Substitutions in a minibinder against mouse FKBP10

The starting design, a minibinder of 64 residues, had no reliably predicted position on its target, an FKBP-type domain of the mouse peptidyl-prolyl cis-trans isomerase FKBP10. Nothing here was measured; all structures and outcomes were computed.

Target sequence: GDFIRYHYNCSLLDGTRLFSSHDYEAPQEITLGANKVIEGLDRGLQGMCVGERRQLIVPPHLAHGENGARGVPGSAVLLFEVELVSRE

Starting design: MPSKVELKKEGDKYIVKIYTKRQGIEYVFPNLTPIADNIYEFDKEEDAKEFVEFAKKVLKQLDQ

In silico complex, binder last:
């Protein structure tokens, strides 16, 4: 997969903010398909054009499942607002 | 125009079309592979109806 840089905001559907790449003053960097992020995010980032913004609706089975994670309730649907910064 | 979700039977397939009201924002459901922009195809009516209900709930919450 491609090496990408992207920004994201992660929230619950009710608007509760959970995480943001903007808190780190730099975009996130991953190789797509390398299991570095939850499956829903990996799938949602594939095929984006540089500068494109997407709203990804990630069900729990493609995220943290019934048990959740630190800061993420179990069985949560996650909203990711993503922007592709670059692709190599 | 408000976001909406339509279900139509086409031959032996069930077609769900999603209309979104927000310009410049695309809502992507990564657990499904669409057959065209915002158009999803199902073999079984039960699966299509389940997706319709999920999508309606999501869009209603996001549109507020």
């Amino acid at each position: 997969g491609d090496f990408i840089r992207y920004h994201y905001n992660c929230s619950l559907l009710d608007g509760t903010r959970l995480f943001s790449s903007h808190d780190y003053e730099a975009p996130q960097e991953i190789t797509l398909g390398a299991n570095k992020v939850i499956e829903g995010l990996d799938r949602g980032l594939q095929g984006m054009c540089v500068g494109e913004r997407r709203q990804l609706i990630v069900p729990p089975h493609l995220a943290h499942g019934e048990n959740g994670a630190r800061g993420v309730p179990g069985s949560a649907v996650l909203l990711f607002e993503v922007e592709l910064v670059s692709r190599e | 125009m408000p976001s909406k979700v339509e279900l139509k039977k086409e031959g032996d397939k069930y077609i769900v079309k999603i209309y979104t009201k927000r310009q410049g924002i695309e809502y992507v459901f990564p657990n499904l592979t669409p057959i065209a922009d915002n158009i999803y195809e199902f073999d079984k009516e039960e699966d299509a109806k389940e997706f319709v209900e999920f999508a309606k709930k999501v869009l209603k919450q996001l549109d507020q």

Each trial was made on the reference, meaning the best design so far, and compared with it. All substitutions were in the binder.

Trial 1 made E26D in strand 3, P30T in a loop and V58F in the helix. Without a settled pose, the old residues had no assignable contacts. This binder was predicted to underperform the reference. It also lacked a settled pose, so no contact explained the result.

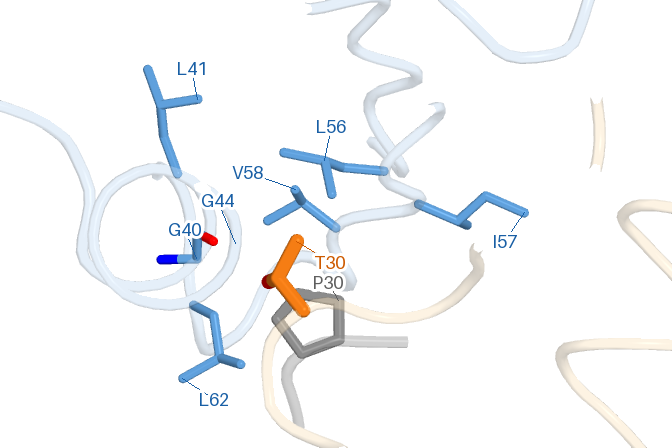
P30T, with the old side chain gray, the new one orange and target residues, including Leu56, Ile57 and Leu62, blue. The close-ups each come from a single predicted structure, whose polar contacts are dashed; only those that persist from model to model count as bonds in the text.

Trial 2 combined the loop substitutions P30E and N31Y with Q61R in the helix, again at positions with no known partners. When these were introduced, predicted binding declined. The placement stayed uncertain, as did the cause.

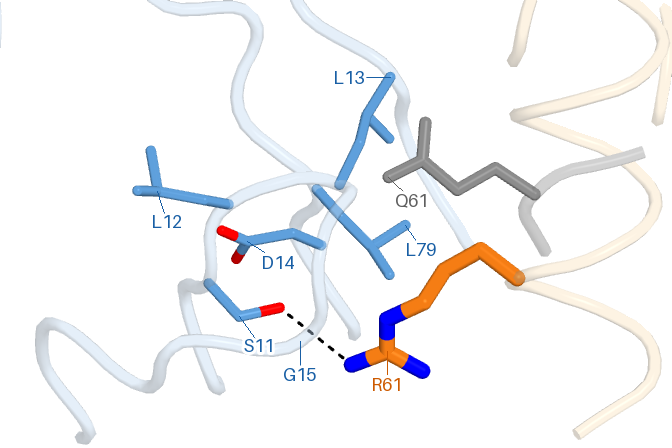
Q61R with target residues including Leu13, Asp14 and Leu79.

Trial 3 made I25S and Y27K in strand 3, plus Q61M, with no prior contacts to go on. The short version: likely worse binding. No dependable pose emerged to show why.

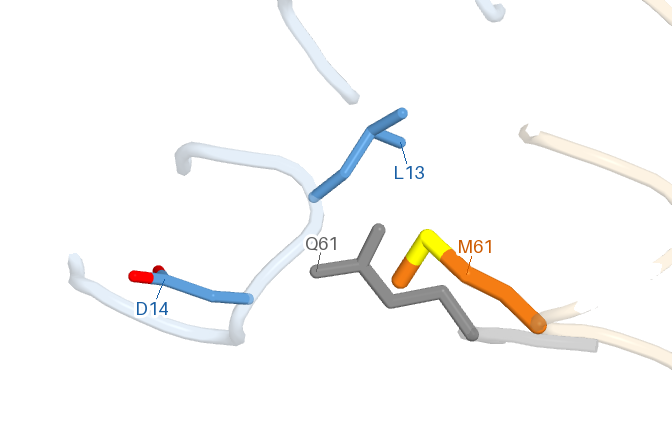
Q61M with target Leu13 and Asp14.

Trial 4 made Y27F alone, removing the hydroxyl from a strand 3 residue with no established partner. Relative to the reference, predicted affinity was raised greatly, and this design became the reference. The binder now had a defined pose, with Phe27 against target Ile57 and its own strand 3 paired with the target strand carrying Gln55 and Ile57. A plain ring probably suited this nonpolar spot, where a hydroxyl could be costly to bury.

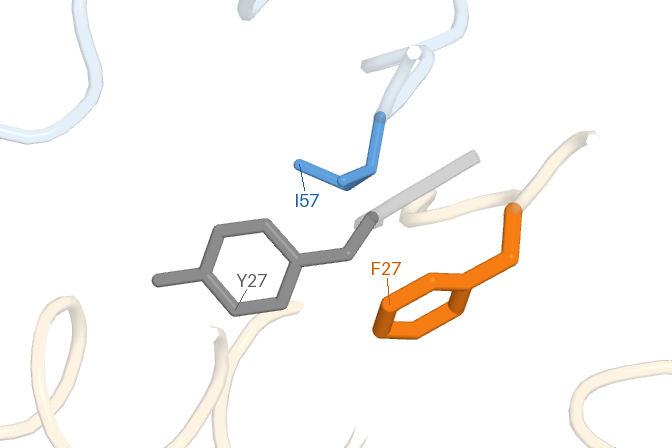
Y27F with target Ile57, the old binder laid onto the new pose.

Trial 5 made two loop substitutions, Q23P and F29V. Gln23 had a backbone hydrogen bond to target Gln55; Phe29 had one to target Arg43 and rested on target Pro59. This binder was predicted to match the reference and was not kept. Both hydrogen bonds survived, though Val29 did not reach Pro59 and binder Val28 lost its packing with target Arg43 and Val58. That packing appeared dispensable.

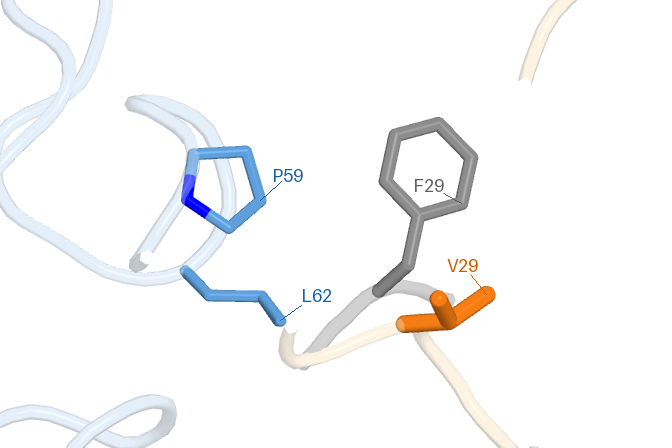
F29V with target Pro59 and Leu62.

Trial 6 made F29A and P30E, replacing the ring on target Pro59 and a proline that lay against target Leu62. With these introduced, predicted binding held steady, and the reference stayed. Ala29 only grazed target Arg43 and Leu62, while Glu30 hydrogen-bonded to target His61. Binder Val28 traded target Val58 and Leu62 for Leu56. Gains and losses may have cancelled.

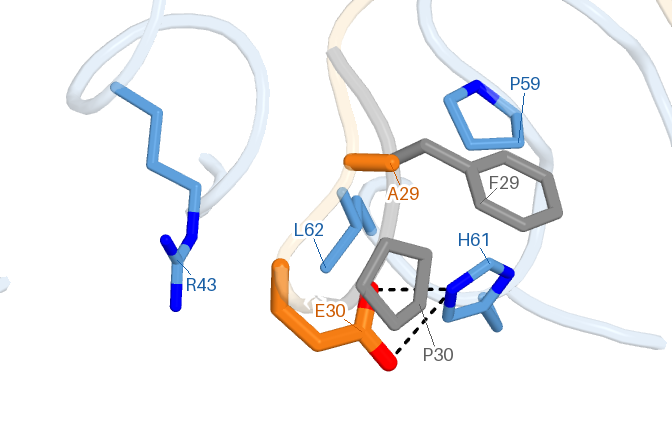
F29A and P30E with target Arg43, Pro59, His61 and Leu62.

Trial 7 made I25L and E26Q in strand 3 and I39V in strand 5. Ile25 had only brushed target Gln55 and Ile57, and Ile39 had no lasting contact. Glu26 had packed against target Arg54 and Leu56, formed a salt bridge with Arg54, and paired its backbone with Gln55 and Ile57. In short, binding was likely better, and all three substitutions entered the reference. Leu25 now packed against target Gln55 and Ile57, Gln26 kept the backbone pairing and Arg54 packing without the salt bridge, and Val39 stayed off the interface. A closer fit by leucine was a plausible cause, though this trial did not isolate it.

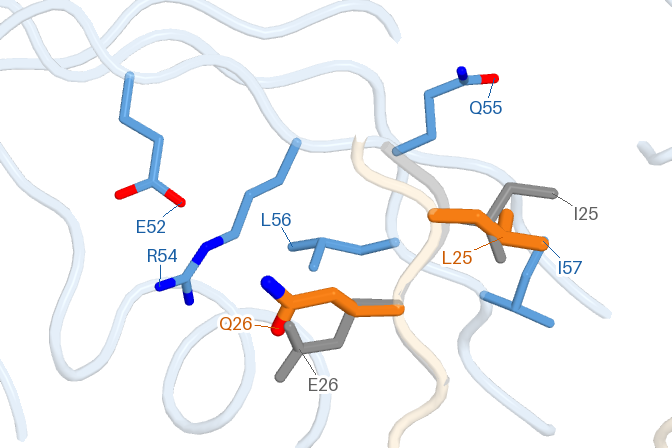
I25L and E26Q with target residues including Arg54, Gln55 and Ile57.

Trial 8 made F54L in the helix, where Phe54 sat against target Ile57, Pro59 and Val77. Relative to the reference, modelled affinity was lowered. Leu54 lost Ile57 and only skimmed the other two, and new contacts from binder Phe29 and Pro30 did not compensate. The smaller side chain probably could not span this hydrophobic patch.

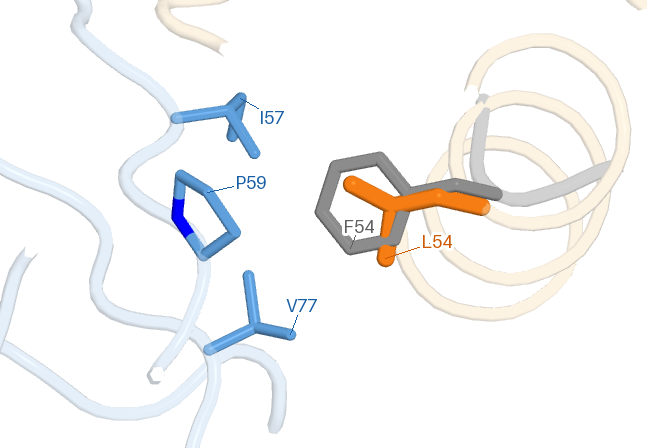
F54L with target Ile57, Pro59 and Val77.

Trial 9 made G11N in a loop and E46K in the helix, neither position in regular contact with the target. This binder was predicted to match the reference and was set aside. Binder Pro30 picked up target His61, but the new residues stayed off the interface, which probably explained the indifference.

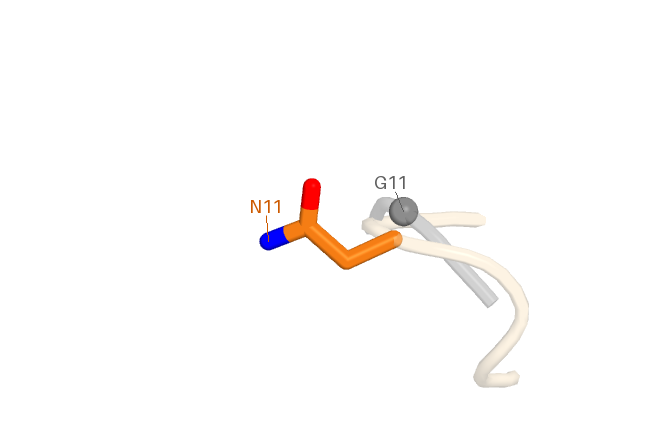
G11N, with no target residue near enough to draw.

Trial 10 made Q23K and V28A. Gln23 had its backbone bond to target Gln55, while the loop residue Val28 touched target Gly40, Arg43, Val58 and Leu62 and paired its backbone with Ile57. When the two were introduced, computed binding held steady, and neither was kept. Ala28 gave up the side-chain packing, but both positions retained their backbone bonds, suggesting that the main chain mattered more here.

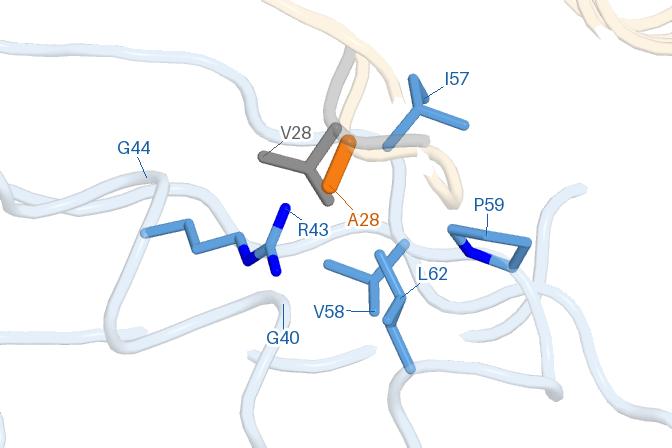
V28A with target residues including Gly40, Arg43, Val58 and Leu62.

Trial 11 made G24N, P30Q and Q61T. Gly24, in a loop, had paired with the backbone of target Gln55; Pro30 had lightly touched target Arg43, His61 and Leu62; and Gln61 had rested on target Leu13. The short version: likely no change, and the same reference. Each new residue repeated its predecessor's contacts, which probably accounted for the tolerance. Binder Phe29 gained target His61, while binder Gln26 and Val28 lost packing with target Arg54 and Val58, respectively.

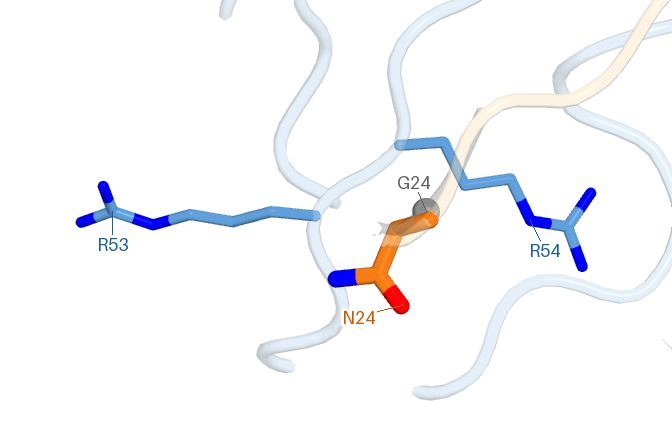
G24N with target Arg53 and Arg54.

Trial 12 made Q23I, at the residue with a backbone hydrogen bond to target Gln55. Predicted affinity was neither raised nor lowered, so the reference stood. Ile23 kept that bond, and binder Phe29 and Pro30 added contacts with target Arg43 and His61. The side chain at position 23 seemed to matter little.

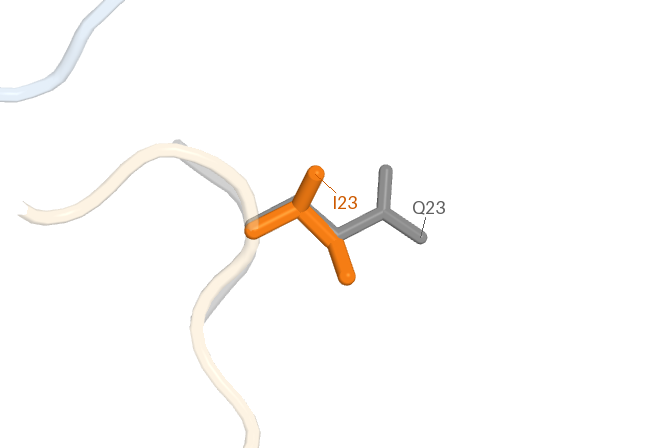
Q23I, with no target residue near enough to draw.

Trial 13 made Q61M and L62M in the helix. Gln61 had leaned on target Leu13, and binder Leu62 had only just reached target Leu13 and Ile57. This binder was expected to match the reference and was not adopted. Both methionines packed against Leu13, and Met62 against Ile57 too, but target Gln55 lost its hydrogen bond from binder Arg22 and its packing with binder Leu25. The exchange may have been roughly even.

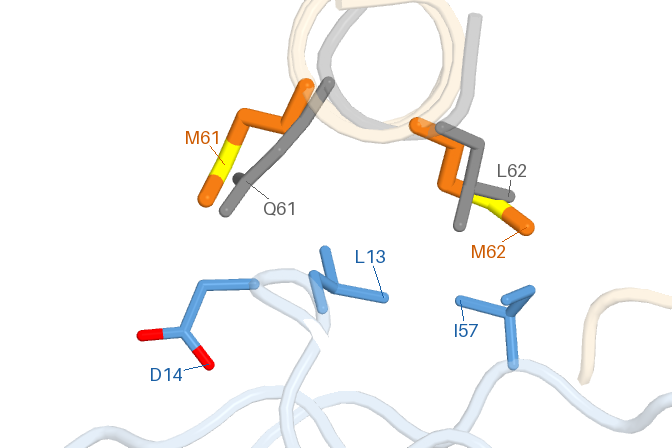
Q61M and L62M with target Leu13, Asp14 and Ile57.

Trial 14 made L25I, restoring the original residue where leucine lay against target Gln55 and Ile57. When it was introduced, predicted binding declined. Ile25 held Ile57 but not Gln55, although binder Arg22 gained packing on Gln55 and binder Phe29 a backbone bond to target Arg43. This isolated a preference for leucine, perhaps because isoleucine branches next to the backbone and puts less bulk at its tip.

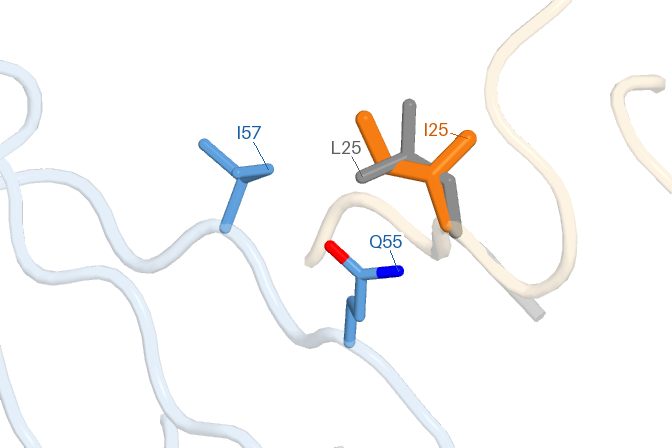
L25I with target Gln55 and Ile57.

Trial 15 made V28M, lengthening the side chain that touched target Gly40, Arg43, Val58 and Leu62. In short, binding was likely unchanged, and valine stayed. Met28 kept the backbone pairing with target Ile57 and swapped target Leu62 for Gly44, while binder Phe29 came off target Pro59. With alanine also tolerated, size appeared unimportant here.

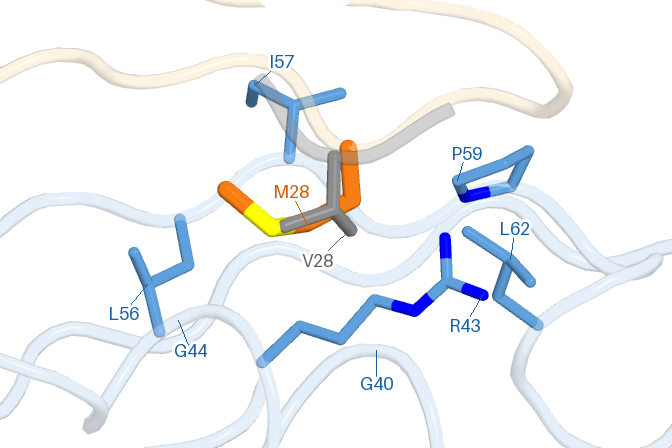
V28M with target residues including Gly40, Arg43 and Gly44.

Trial 16 paired Q23K with P34V in strand 4. Gln23 had its backbone bond to target Gln55, and Pro34 had no persistent contact. Relative to the reference, predicted affinity was raised slightly, and both were carried forward. Lys23 kept the bond, Val34 stayed off the interface, and binder Val28 lost target Val58, none of which explained the gain. Q23K had brought no gain alongside V28A, but neither it nor P34V was tested alone.

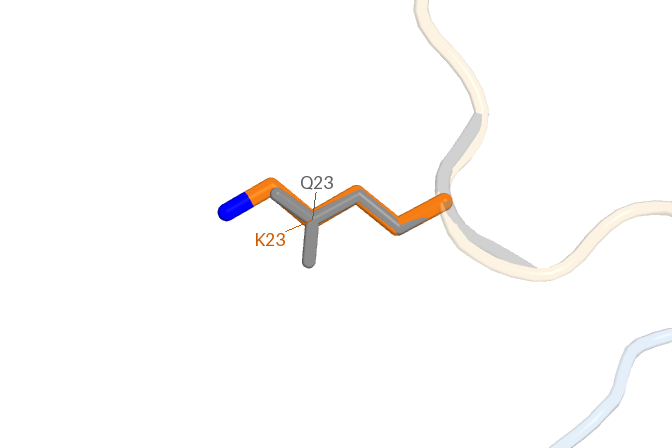
Q23K, with no target residue near enough to draw.

Trial 17 made L25I on the new reference, in which Leu25 still met target Gln55 and Ile57. This binder was predicted to underperform the reference. Ile25 again touched only Ile57, and new hydrogen bonds from binder Gln26 to target Arg54 and from binder Phe29 to target Arg43 did not make up the difference. The repeat supported a role for side-chain shape.

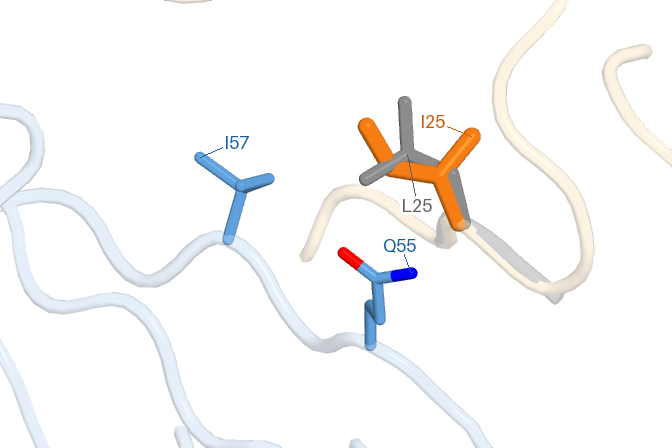
L25I beside target Gln55 and Ile57.

Trial 18 made G24E, F54I and Q61F. Gly24 had paired with target Gln55, Phe54 had covered target Ile57, Pro59 and Val77, and Gln61 had touched target Leu13. With the three introduced, predicted binding declined sharply. Glu24 added a salt bridge to target Arg53, Phe61 spread over target Leu13, Asp14 and Gly15, and binder Glu50 reached target His61. However, Ile54 retained only Val77, binder Arg22 and Lys23 lost their bonds to target Gln55, and binder Gln26 left target Leu56. Given trial 8, losing the Phe54 ring probably contributed, though the other substitutions may have shared the blame.

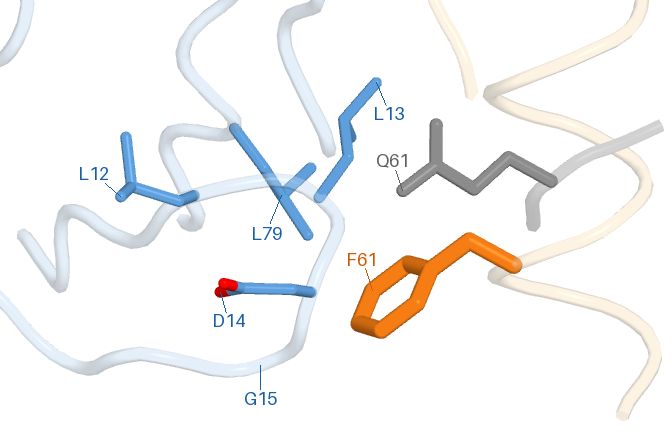
Q61F with target residues including Leu13, Asp14 and Gly15.

Trial 19 made L62Y in the helix, where the leucine made only glancing contact with target Leu13 and Ile57. The short version: likely worse binding. Tyr62 packed against target Leu13, Ile57 and Leu79 and hydrogen-bonded to target Gln55, while binder Arg22 lost its own bond to Gln55 and contacts shifted around binder Gln26, Val28 and Phe29. The bulky polar ring may have disturbed the edge of the paired strands. Trial 13 had lost the same Arg22 bond without a net cost, so the contacts did not fully explain this result.

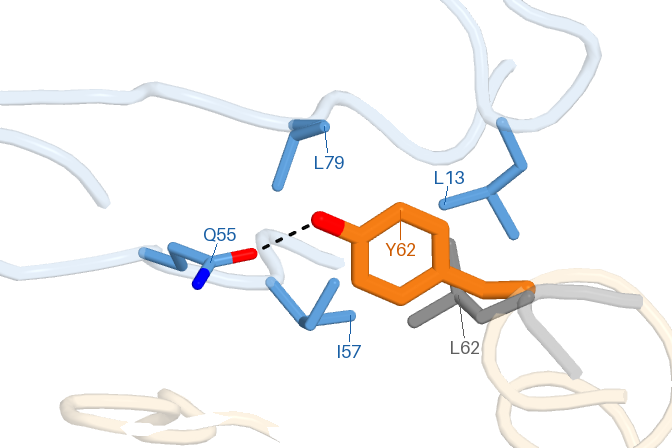
L62Y with target Leu13, Gln55, Ile57 and Leu79.

The best design overall was the reference from trial 16, carrying Q23K, I25L, E26Q, Y27F, P34V and I39V. It had a confidently modelled interface and was predicted to bind far better than the start.

Final design: MPSKVELKKEGDKYIVKIYTKRKGLQFVFPNLTVIADNVYEFDKEEDAKEFVEFAKKVLKQLDQ

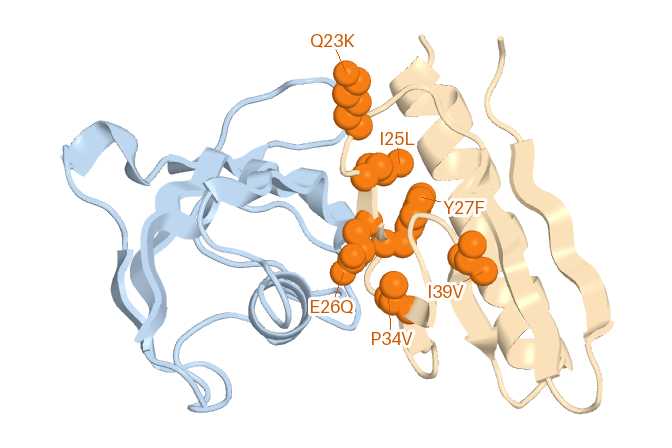
The whole final complex, with the target pale blue, the binder pale orange and side chains that differ from the start as orange spheres.

The predictions favored a binder that paired a strand with the target's Gln55 to Ile57 segment and surrounded target Ile57 with nonpolar side chains. Binder Gly24, Gln26 and Val28 supplied the backbone pairing, with further hydrogen bonds to target Gln55 from binder Arg22 and Lys23. The clearest side-chain preferences were phenylalanine over tyrosine at binder position 27, leucine over isoleucine at 25, and phenylalanine at 54 to span target Ile57, Pro59 and Val77. Binder Val58 and Gln61 extended the interface to target Leu13.

Once the pose was established, binder positions 23, 28, 29, 30 and 61 each accepted several side chains, mostly tested in combination. The predictions argued against a hydroxyl on the ring at 27, isoleucine at 25, smaller aliphatic residues at 54 and tyrosine at 62. Extra contacts around the rim did not rescue predicted binding when the central hydrophobic packing was weakened.